# Binder variants against a bacterial PIN family protein

The target was a putative toxin-antitoxin system toxin component of the PIN family, from bacteria.

Target sequence: MKCYAVIDTNVLVSALLRWDSVPGQVVQQTYAHEIIPVFNDSILQEYEEVLSRKKFHFPTETVDFLISRLKSIGVNLAAVETLVGDFPDPKDVVFFEVAMEKNKTDETFLVTGNQKHFPQHPKVVTPAEMLRILDNL

Starting minibinder sequence: SDEREEFMKFLDNQIPVFVFELLVMVKDELDAKGIKGFTADELIELVKDRVKKNFEIFVNKYKDEVNEEEKKILFKLFLKHVKIIFDRFLKK

All structures and outcomes here were computed, so each verdict came from a prediction and none from an assay.

## Candidate 1: glutamine 14 to valine, phenylalanine 20 to tyrosine, glutamate 21 to glutamine, aspartate 28 to glycine

With these swaps in its first helix, the binder was predicted to bind far worse than the starting design, which remained the parent sequence. Originally, Gln14 hydrogen-bonded to the target's Leu16 backbone, Phe20 lay against target Trp19, Gln28 and Tyr31, Glu21 touched target Phe65, and Asp28 formed a salt bridge with target Arg69. The candidate could not be placed reliably on the target, and no single swap could be blamed.

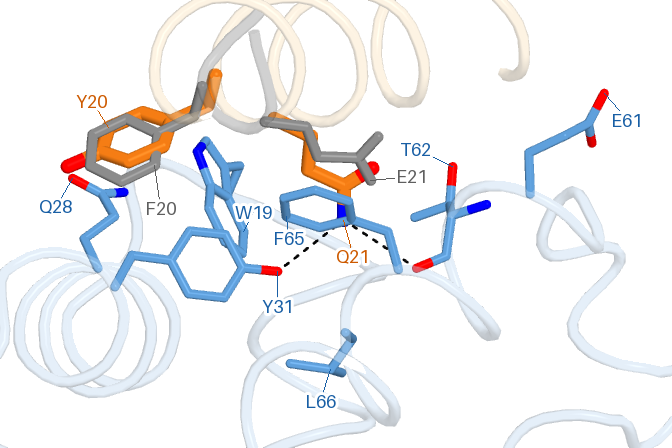
Glutamate 21 to glutamine and phenylalanine 20 to tyrosine near target Trp19, Tyr31 and Phe65, with old side chains gray, new ones orange and target residues blue. Throughout, dashed lines are the polar contacts of just the one model drawn; the description keeps to bonds found in a majority of the models.

## Candidate 2: proline 16 to alanine

Alanine in this first-helix position far outperformed proline in silico, and the candidate became the parent sequence. Both residues touched target Trp19. Nearby, binder Asn13 gained hydrogen bonds to the backbone of target Leu16 and Leu17 and a contact with Arg18, while binder Gln14 lost its bond to Leu16. Proline lacks the backbone amide hydrogen that helices rely on, so removing it probably let this stretch sit better against the target.

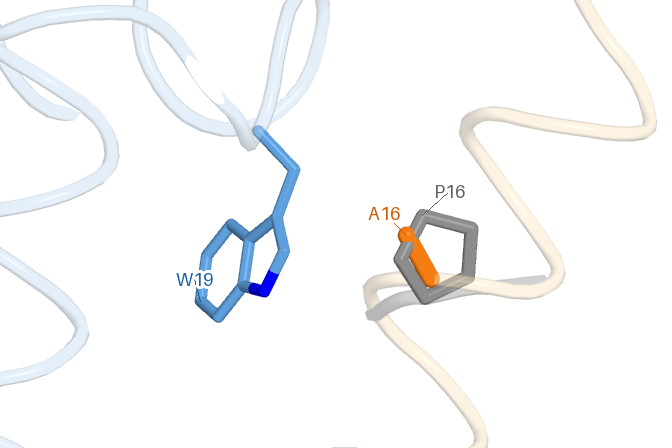
Proline 16 to alanine beside target Trp19.

## Candidate 3: phenylalanine 20 to lysine

This swap was expected to hurt badly and was dropped. The phenylalanine ring had rested against target Trp19, Gln28 and Tyr31, whereas lysine left no trustworthy model of the complex. A flexible, charged side chain was probably a poor substitute on that largely aromatic surface.

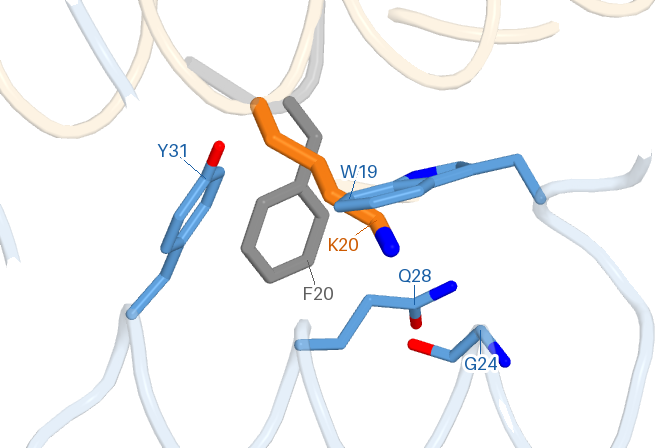
Phenylalanine 20 to lysine, laid onto the parent's pose, with target Trp19, Gln28 and Tyr31.

## Candidate 4: lysine 61 to asparagine

Predicted binding improved greatly with this second-helix swap, and it was carried forward. Binder Lys61 had formed a salt bridge with the target's Glu61. Asparagine hydrogen-bonded to that glutamate instead, bonded to the backbone of target Thr60 and touched Pro59. A short amide seemed to fit this junction of loop and helix better than a long charged chain.

Elsewhere, binder Gln14 regained its bond to target Leu16 and met Phe58, and binder Val17 reached target Thr62. Binder Arg88 lost a hydrogen bond to target Gln28.

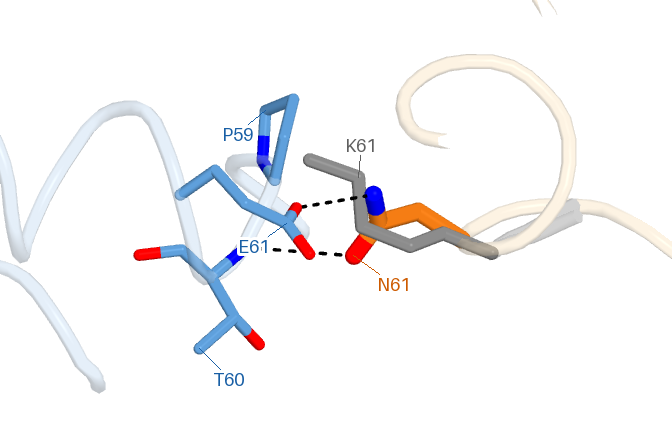
Lysine 61 to asparagine with target Pro59, Thr60 and Glu61, the old binder laid onto the new pose.

## Candidate 5: alanine 16 to lysine

The candidate matched the parent sequence in silico and was not kept. Lysine preserved the contact with target Trp19 and added a salt bridge to Asp20, while binder Val17 lost target Thr62. Surface charges give up favorable interactions with water when they pair, which may explain why the bridge brought no net gain.

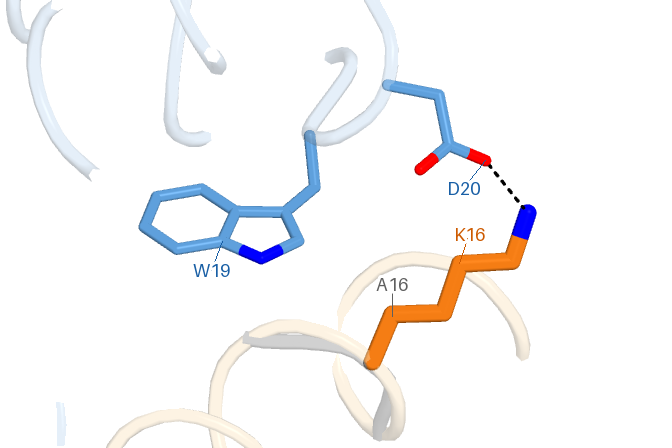
Alanine 16 to lysine beside target Trp19 and Asp20.

## Candidate 6: phenylalanine 38 to isoleucine

This swap in a binder loop was expected neither to help nor to hurt, and the parent sequence stood. Neither side chain made lasting contact with the target, consistent with a position outside the interface.

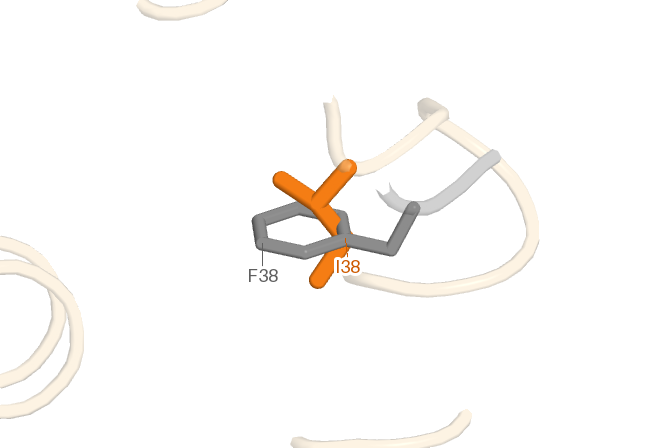
Phenylalanine 38 to isoleucine, with no target residue close enough to draw.

## Candidate 7: glutamate 21 to glutamine

Predicted binding was about the same, so glutamate stayed. Both residues hydrogen-bonded to target Tyr31 and nestled among Tyr31, Thr62 and Phe65. Glutamine added a bond to the Thr62 backbone, while binder Val17 lost touch with that threonine. The shared shape and polarity apparently mattered more than the charge.

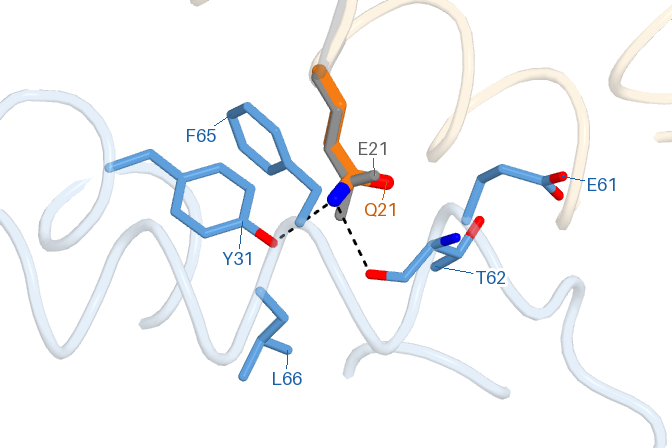
Glutamate 21 to glutamine among target Tyr31, Thr62 and Phe65.

## Candidate 8: phenylalanine 10 to tyrosine, alanine 16 to lysine, leucine 23 to tryptophan, phenylalanine 38 to isoleucine

This combination outperformed the parent sequence in silico, and all four swaps were carried forward. In the first helix, Phe10 had leaned on target His57, whereas tyrosine, with its added hydroxyl, hydrogen-bonded to the backbone of target Phe56 and His57. Lys16 again paired with target Asp20, and binder Val17 again lost target Thr62. Binder positions 23 and 38 had no persistent target contact before or after.

The swaps at 16 and 38 had each been neutral alone, making Tyr10 a plausible contributor. Its effect was not separated from that of Trp23 or of the combination.

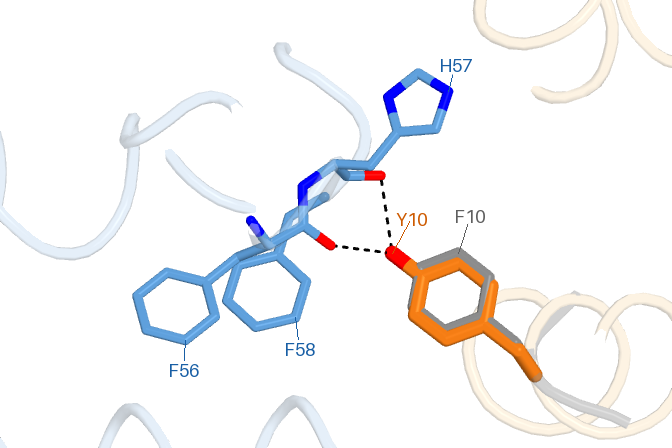
Phenylalanine 10 to tyrosine beside target Phe56, His57 and Phe58.

## Candidate 9: valine 24 to tryptophan

The larger residue made no appreciable difference in silico and was not adopted. From the first helix, valine had touched target Tyr31, Phe65 and Arg69. Tryptophan kept Tyr31 and Arg69 but exchanged Phe65 for Ala32, suggesting that the site had room for bulk without rewarding it.

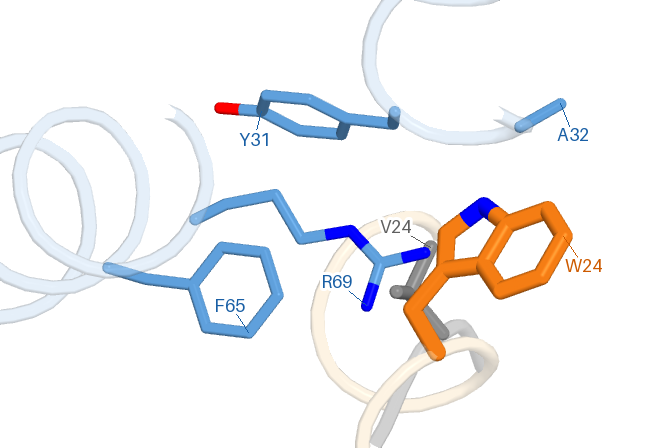
Valine 24 to tryptophan among target Tyr31, Ala32, Phe65 and Arg69.

## Candidate 10: asparagine 13 to glutamate, glutamate 21 to arginine, methionine 25 to leucine, tyrosine 62 to isoleucine

The candidate was predicted to bind far worse and was set aside. Asn13 had bonded to the backbone of target Leu16, Leu17 and Trp19 and touched Arg18, but glutamate kept only the Trp19 bond. Arg21 lost target Tyr31 and Thr62 and lay against Glu61 and Phe65. Leu25 retained methionine's contact with target Phe65.

In the second helix, Ile62 gave up tyrosine's hold on target His57 and Pro59. Binder Glu65 also lost His57, although Val17 regained target Thr62. The scattered losses probably added up, but their shares were unknown.

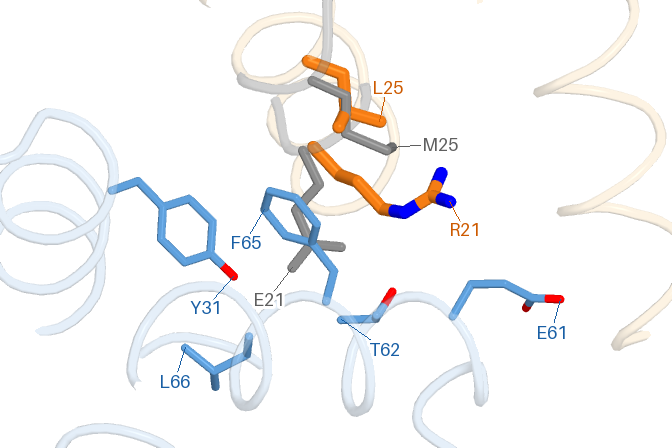
Glutamate 21 to arginine and methionine 25 to leucine near target Tyr31, Glu61 and Phe65.

## Candidate 11: glutamate 65 to aspartate

Shortening this binder loop residue left predicted binding about level, and the parent sequence was retained. Glutamate had rested against target His57 and hydrogen-bonded to it, while aspartate only grazed it. The backbone of binder Asn61 picked up a bond to His57, which may have compensated.

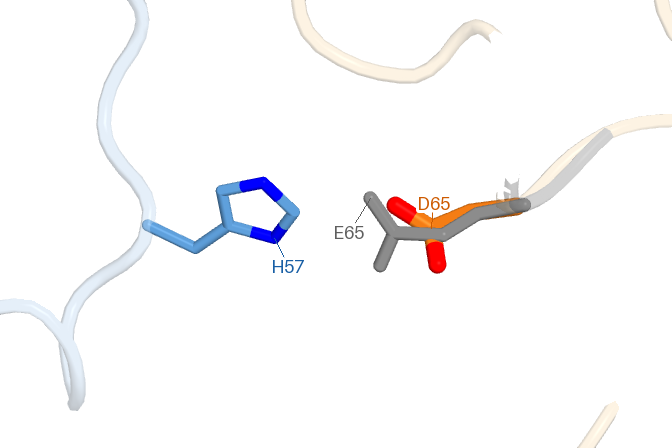
Glutamate 65 to aspartate beside target His57.

## Candidate 12: valine 17 to isoleucine, phenylalanine 20 to alanine, glutamate 21 to leucine, phenylalanine 58 to glycine

This set underperformed severely in silico and was discarded. In the parent, Val17 touched target Leu16 and Trp19, Phe20 and Glu21 both met target Tyr31, and second-helix Phe58 lay against target Pro59. No dependable bound arrangement emerged for the candidate. Stripping away two aromatic rings was a plausible cause, and glycine may have loosened the helix, but no swap was isolated.

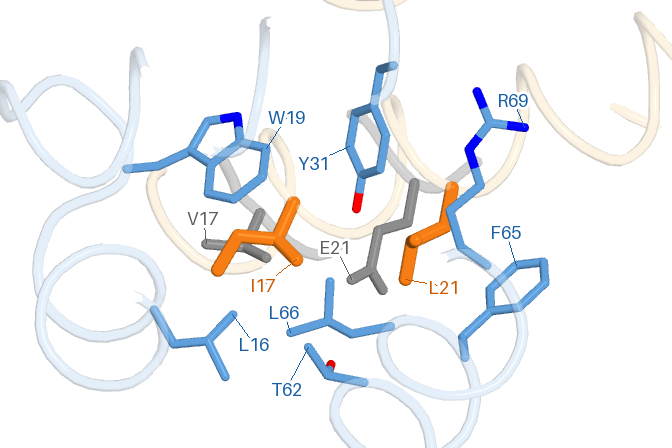
Glutamate 21 to leucine and valine 17 to isoleucine near target Leu16, Trp19, Tyr31 and Phe65.

## Candidate 13: glutamate 21 to glutamine

Repeated on the newer parent sequence, this swap was again neutral in silico and was not kept. Glutamine preserved the contacts with target Tyr31, Thr62 and Phe65, and its extra bond to the Thr62 backbone again brought no evident benefit.

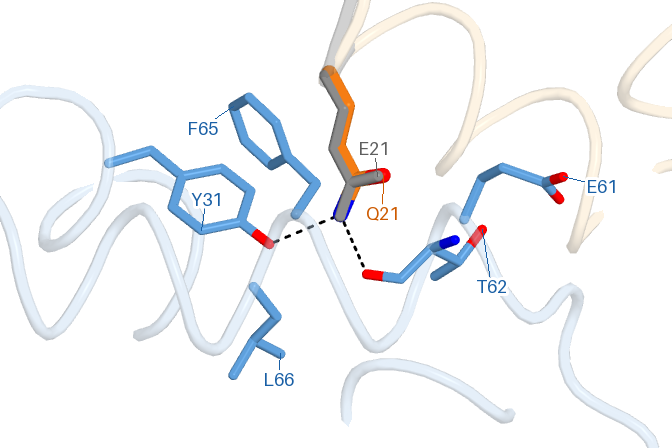
Glutamate 21 to glutamine with target Tyr31, Thr62 and Phe65.

## Candidate 14: phenylalanine 20 to tyrosine

The candidate was predicted to bind about as well as the parent sequence, which stayed in place. Either ring lay against target Trp19, Gln28 and Tyr31. Alongside the lysine result, this suggested that the patch favored an aromatic ring and tolerated a hydroxyl.

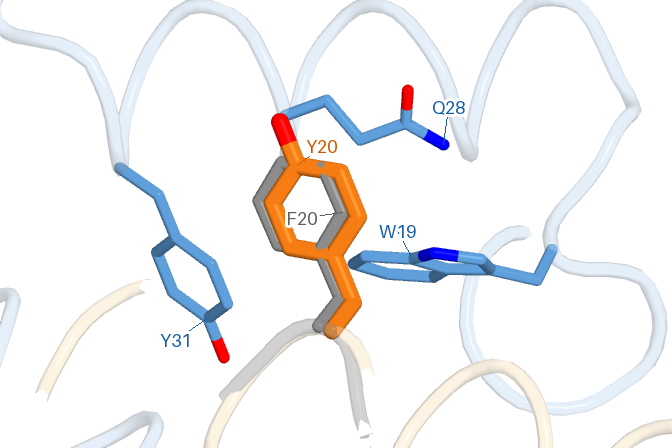
Phenylalanine 20 to tyrosine against target Trp19, Gln28 and Tyr31.

## Candidate 15: tyrosine 62 to phenylalanine

Removing the hydroxyl had little effect on predicted binding, and tyrosine was retained. Phenylalanine lost the hydrogen bond to the target's His57 backbone but still covered His57 and Pro59. That bond appeared dispensable as long as the ring remained.

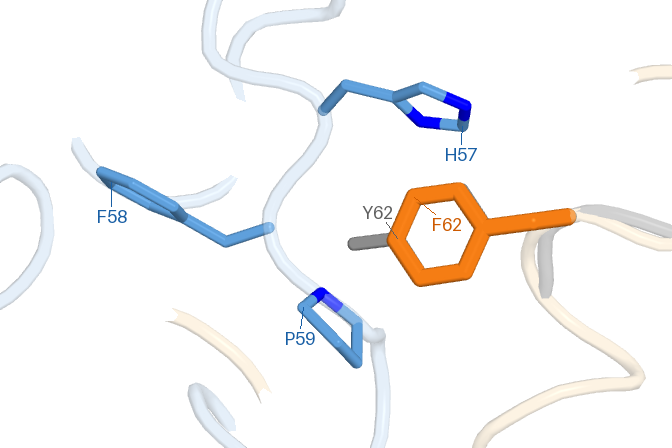
Tyrosine 62 to phenylalanine beside target His57, Phe58 and Pro59.

## Candidate 16: lysine 16 to arginine, glutamate 21 to tryptophan, tyrosine 62 to leucine, glutamate 65 to tyrosine

Together these swaps were expected to hurt greatly, and none was kept. Arg16 held the salt bridge to target Asp20 but left Trp19. Trp21 spread across target Tyr31, Phe65, Leu66 and Arg69 without glutamate's hydrogen bond. Binder Leu62 and Tyr65 both disengaged from target His57.

Binder Gln14 also lost target Phe58, and binder Phe18 and Asn61 lost target Pro59. The pattern suggested a weakened grip on that target loop, without singling out one swap.

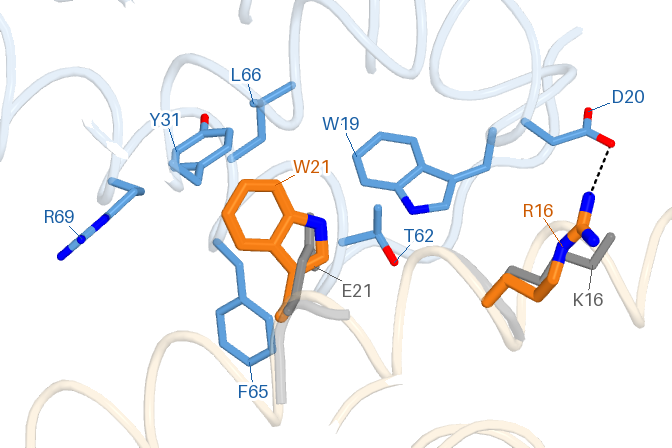
Glutamate 21 to tryptophan and lysine 16 to arginine near target Trp19, Asp20, Tyr31 and Phe65.

## Candidate 17: tyrosine 62 to threonine

Threonine underperformed tyrosine in silico and was not adopted. It no longer held target His57 or Pro59. Binder Tyr10 also lost its bond to the target's Phe56 backbone, and binder Gln14 lost target Leu16 and Phe58. Since phenylalanine had been tolerated, the missing ring was the likelier cause, perhaps because it steadied neighboring contacts.

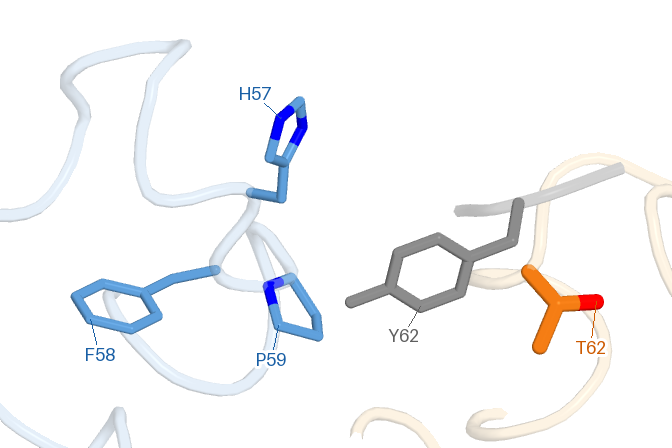
Tyrosine 62 to threonine beside target His57, Phe58 and Pro59.

## Candidate 18: asparagine 13 to glutamine

The longer amide performed on a par with asparagine in silico, leaving the parent sequence unchanged. Glutamine kept the bond to the target's Trp19 backbone and touched Leu17 and Arg18, but lost the backbone bonds to Leu16 and Leu17. Its packing, with binder Val17 regaining target Thr62, may have offset the loss.

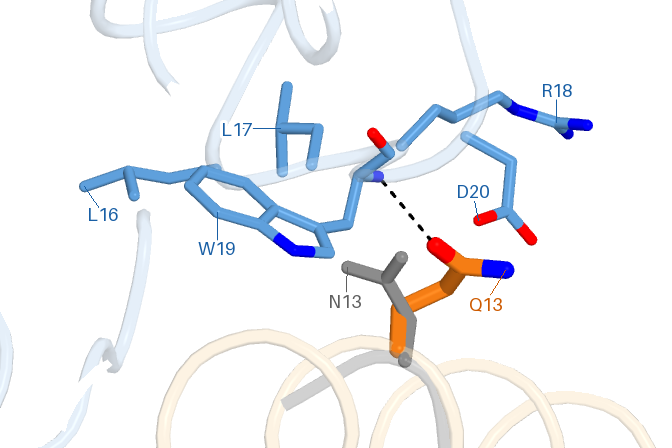
Asparagine 13 to glutamine along target Leu16, Leu17, Arg18 and Trp19.

## The final design

Candidate 8 ranked best overall and was predicted to bind far better than the start, with a confidently modelled interface. It differed from the start by Tyr10, Lys16, Trp23, Ile38 and Asn61.

Final sequence: SDEREEFMKYLDNQIKVFVFELWVMVKDELDAKGIKGITADELIELVKDRVKKNFEIFVNNYKDEVNEEEKKILFKLFLKHVKIIFDRFLKK

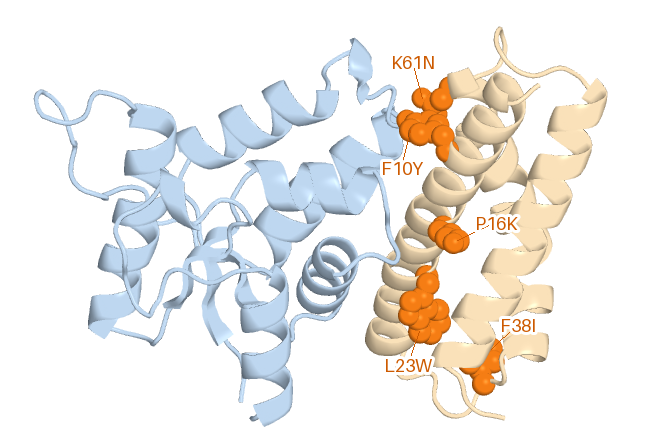
The whole final complex, with the target pale blue, the binder pale orange and side chains that differ from the start as orange spheres.

## What the predictions favored

Along the binder's first helix, the predictions favored an aromatic ring at position 20, against target Trp19 and Tyr31, and either alanine or lysine over proline at 16. Glutamate or glutamine suited 21, where each bonded to target Tyr31. An amide at 13, with Gln14 and Tyr10, supplied hydrogen bonds to the target's backbone. Hydrophobic residues at 17, 24 and 25 and the Asp28 salt bridge extended this face, although only 24 was varied alone.

On the second helix, the predictions favored asparagine over lysine at 61, and tyrosine or phenylalanine at 62 to cover target His57 and Pro59.

The clearest things to avoid were proline at 16, lysine at 20 or 61, and loss of the ring at 62. Arginine, leucine or tryptophan at 21 and glycine at 28 or 58 appeared only in combinations predicted to bind far worse, so the case against each was less certain.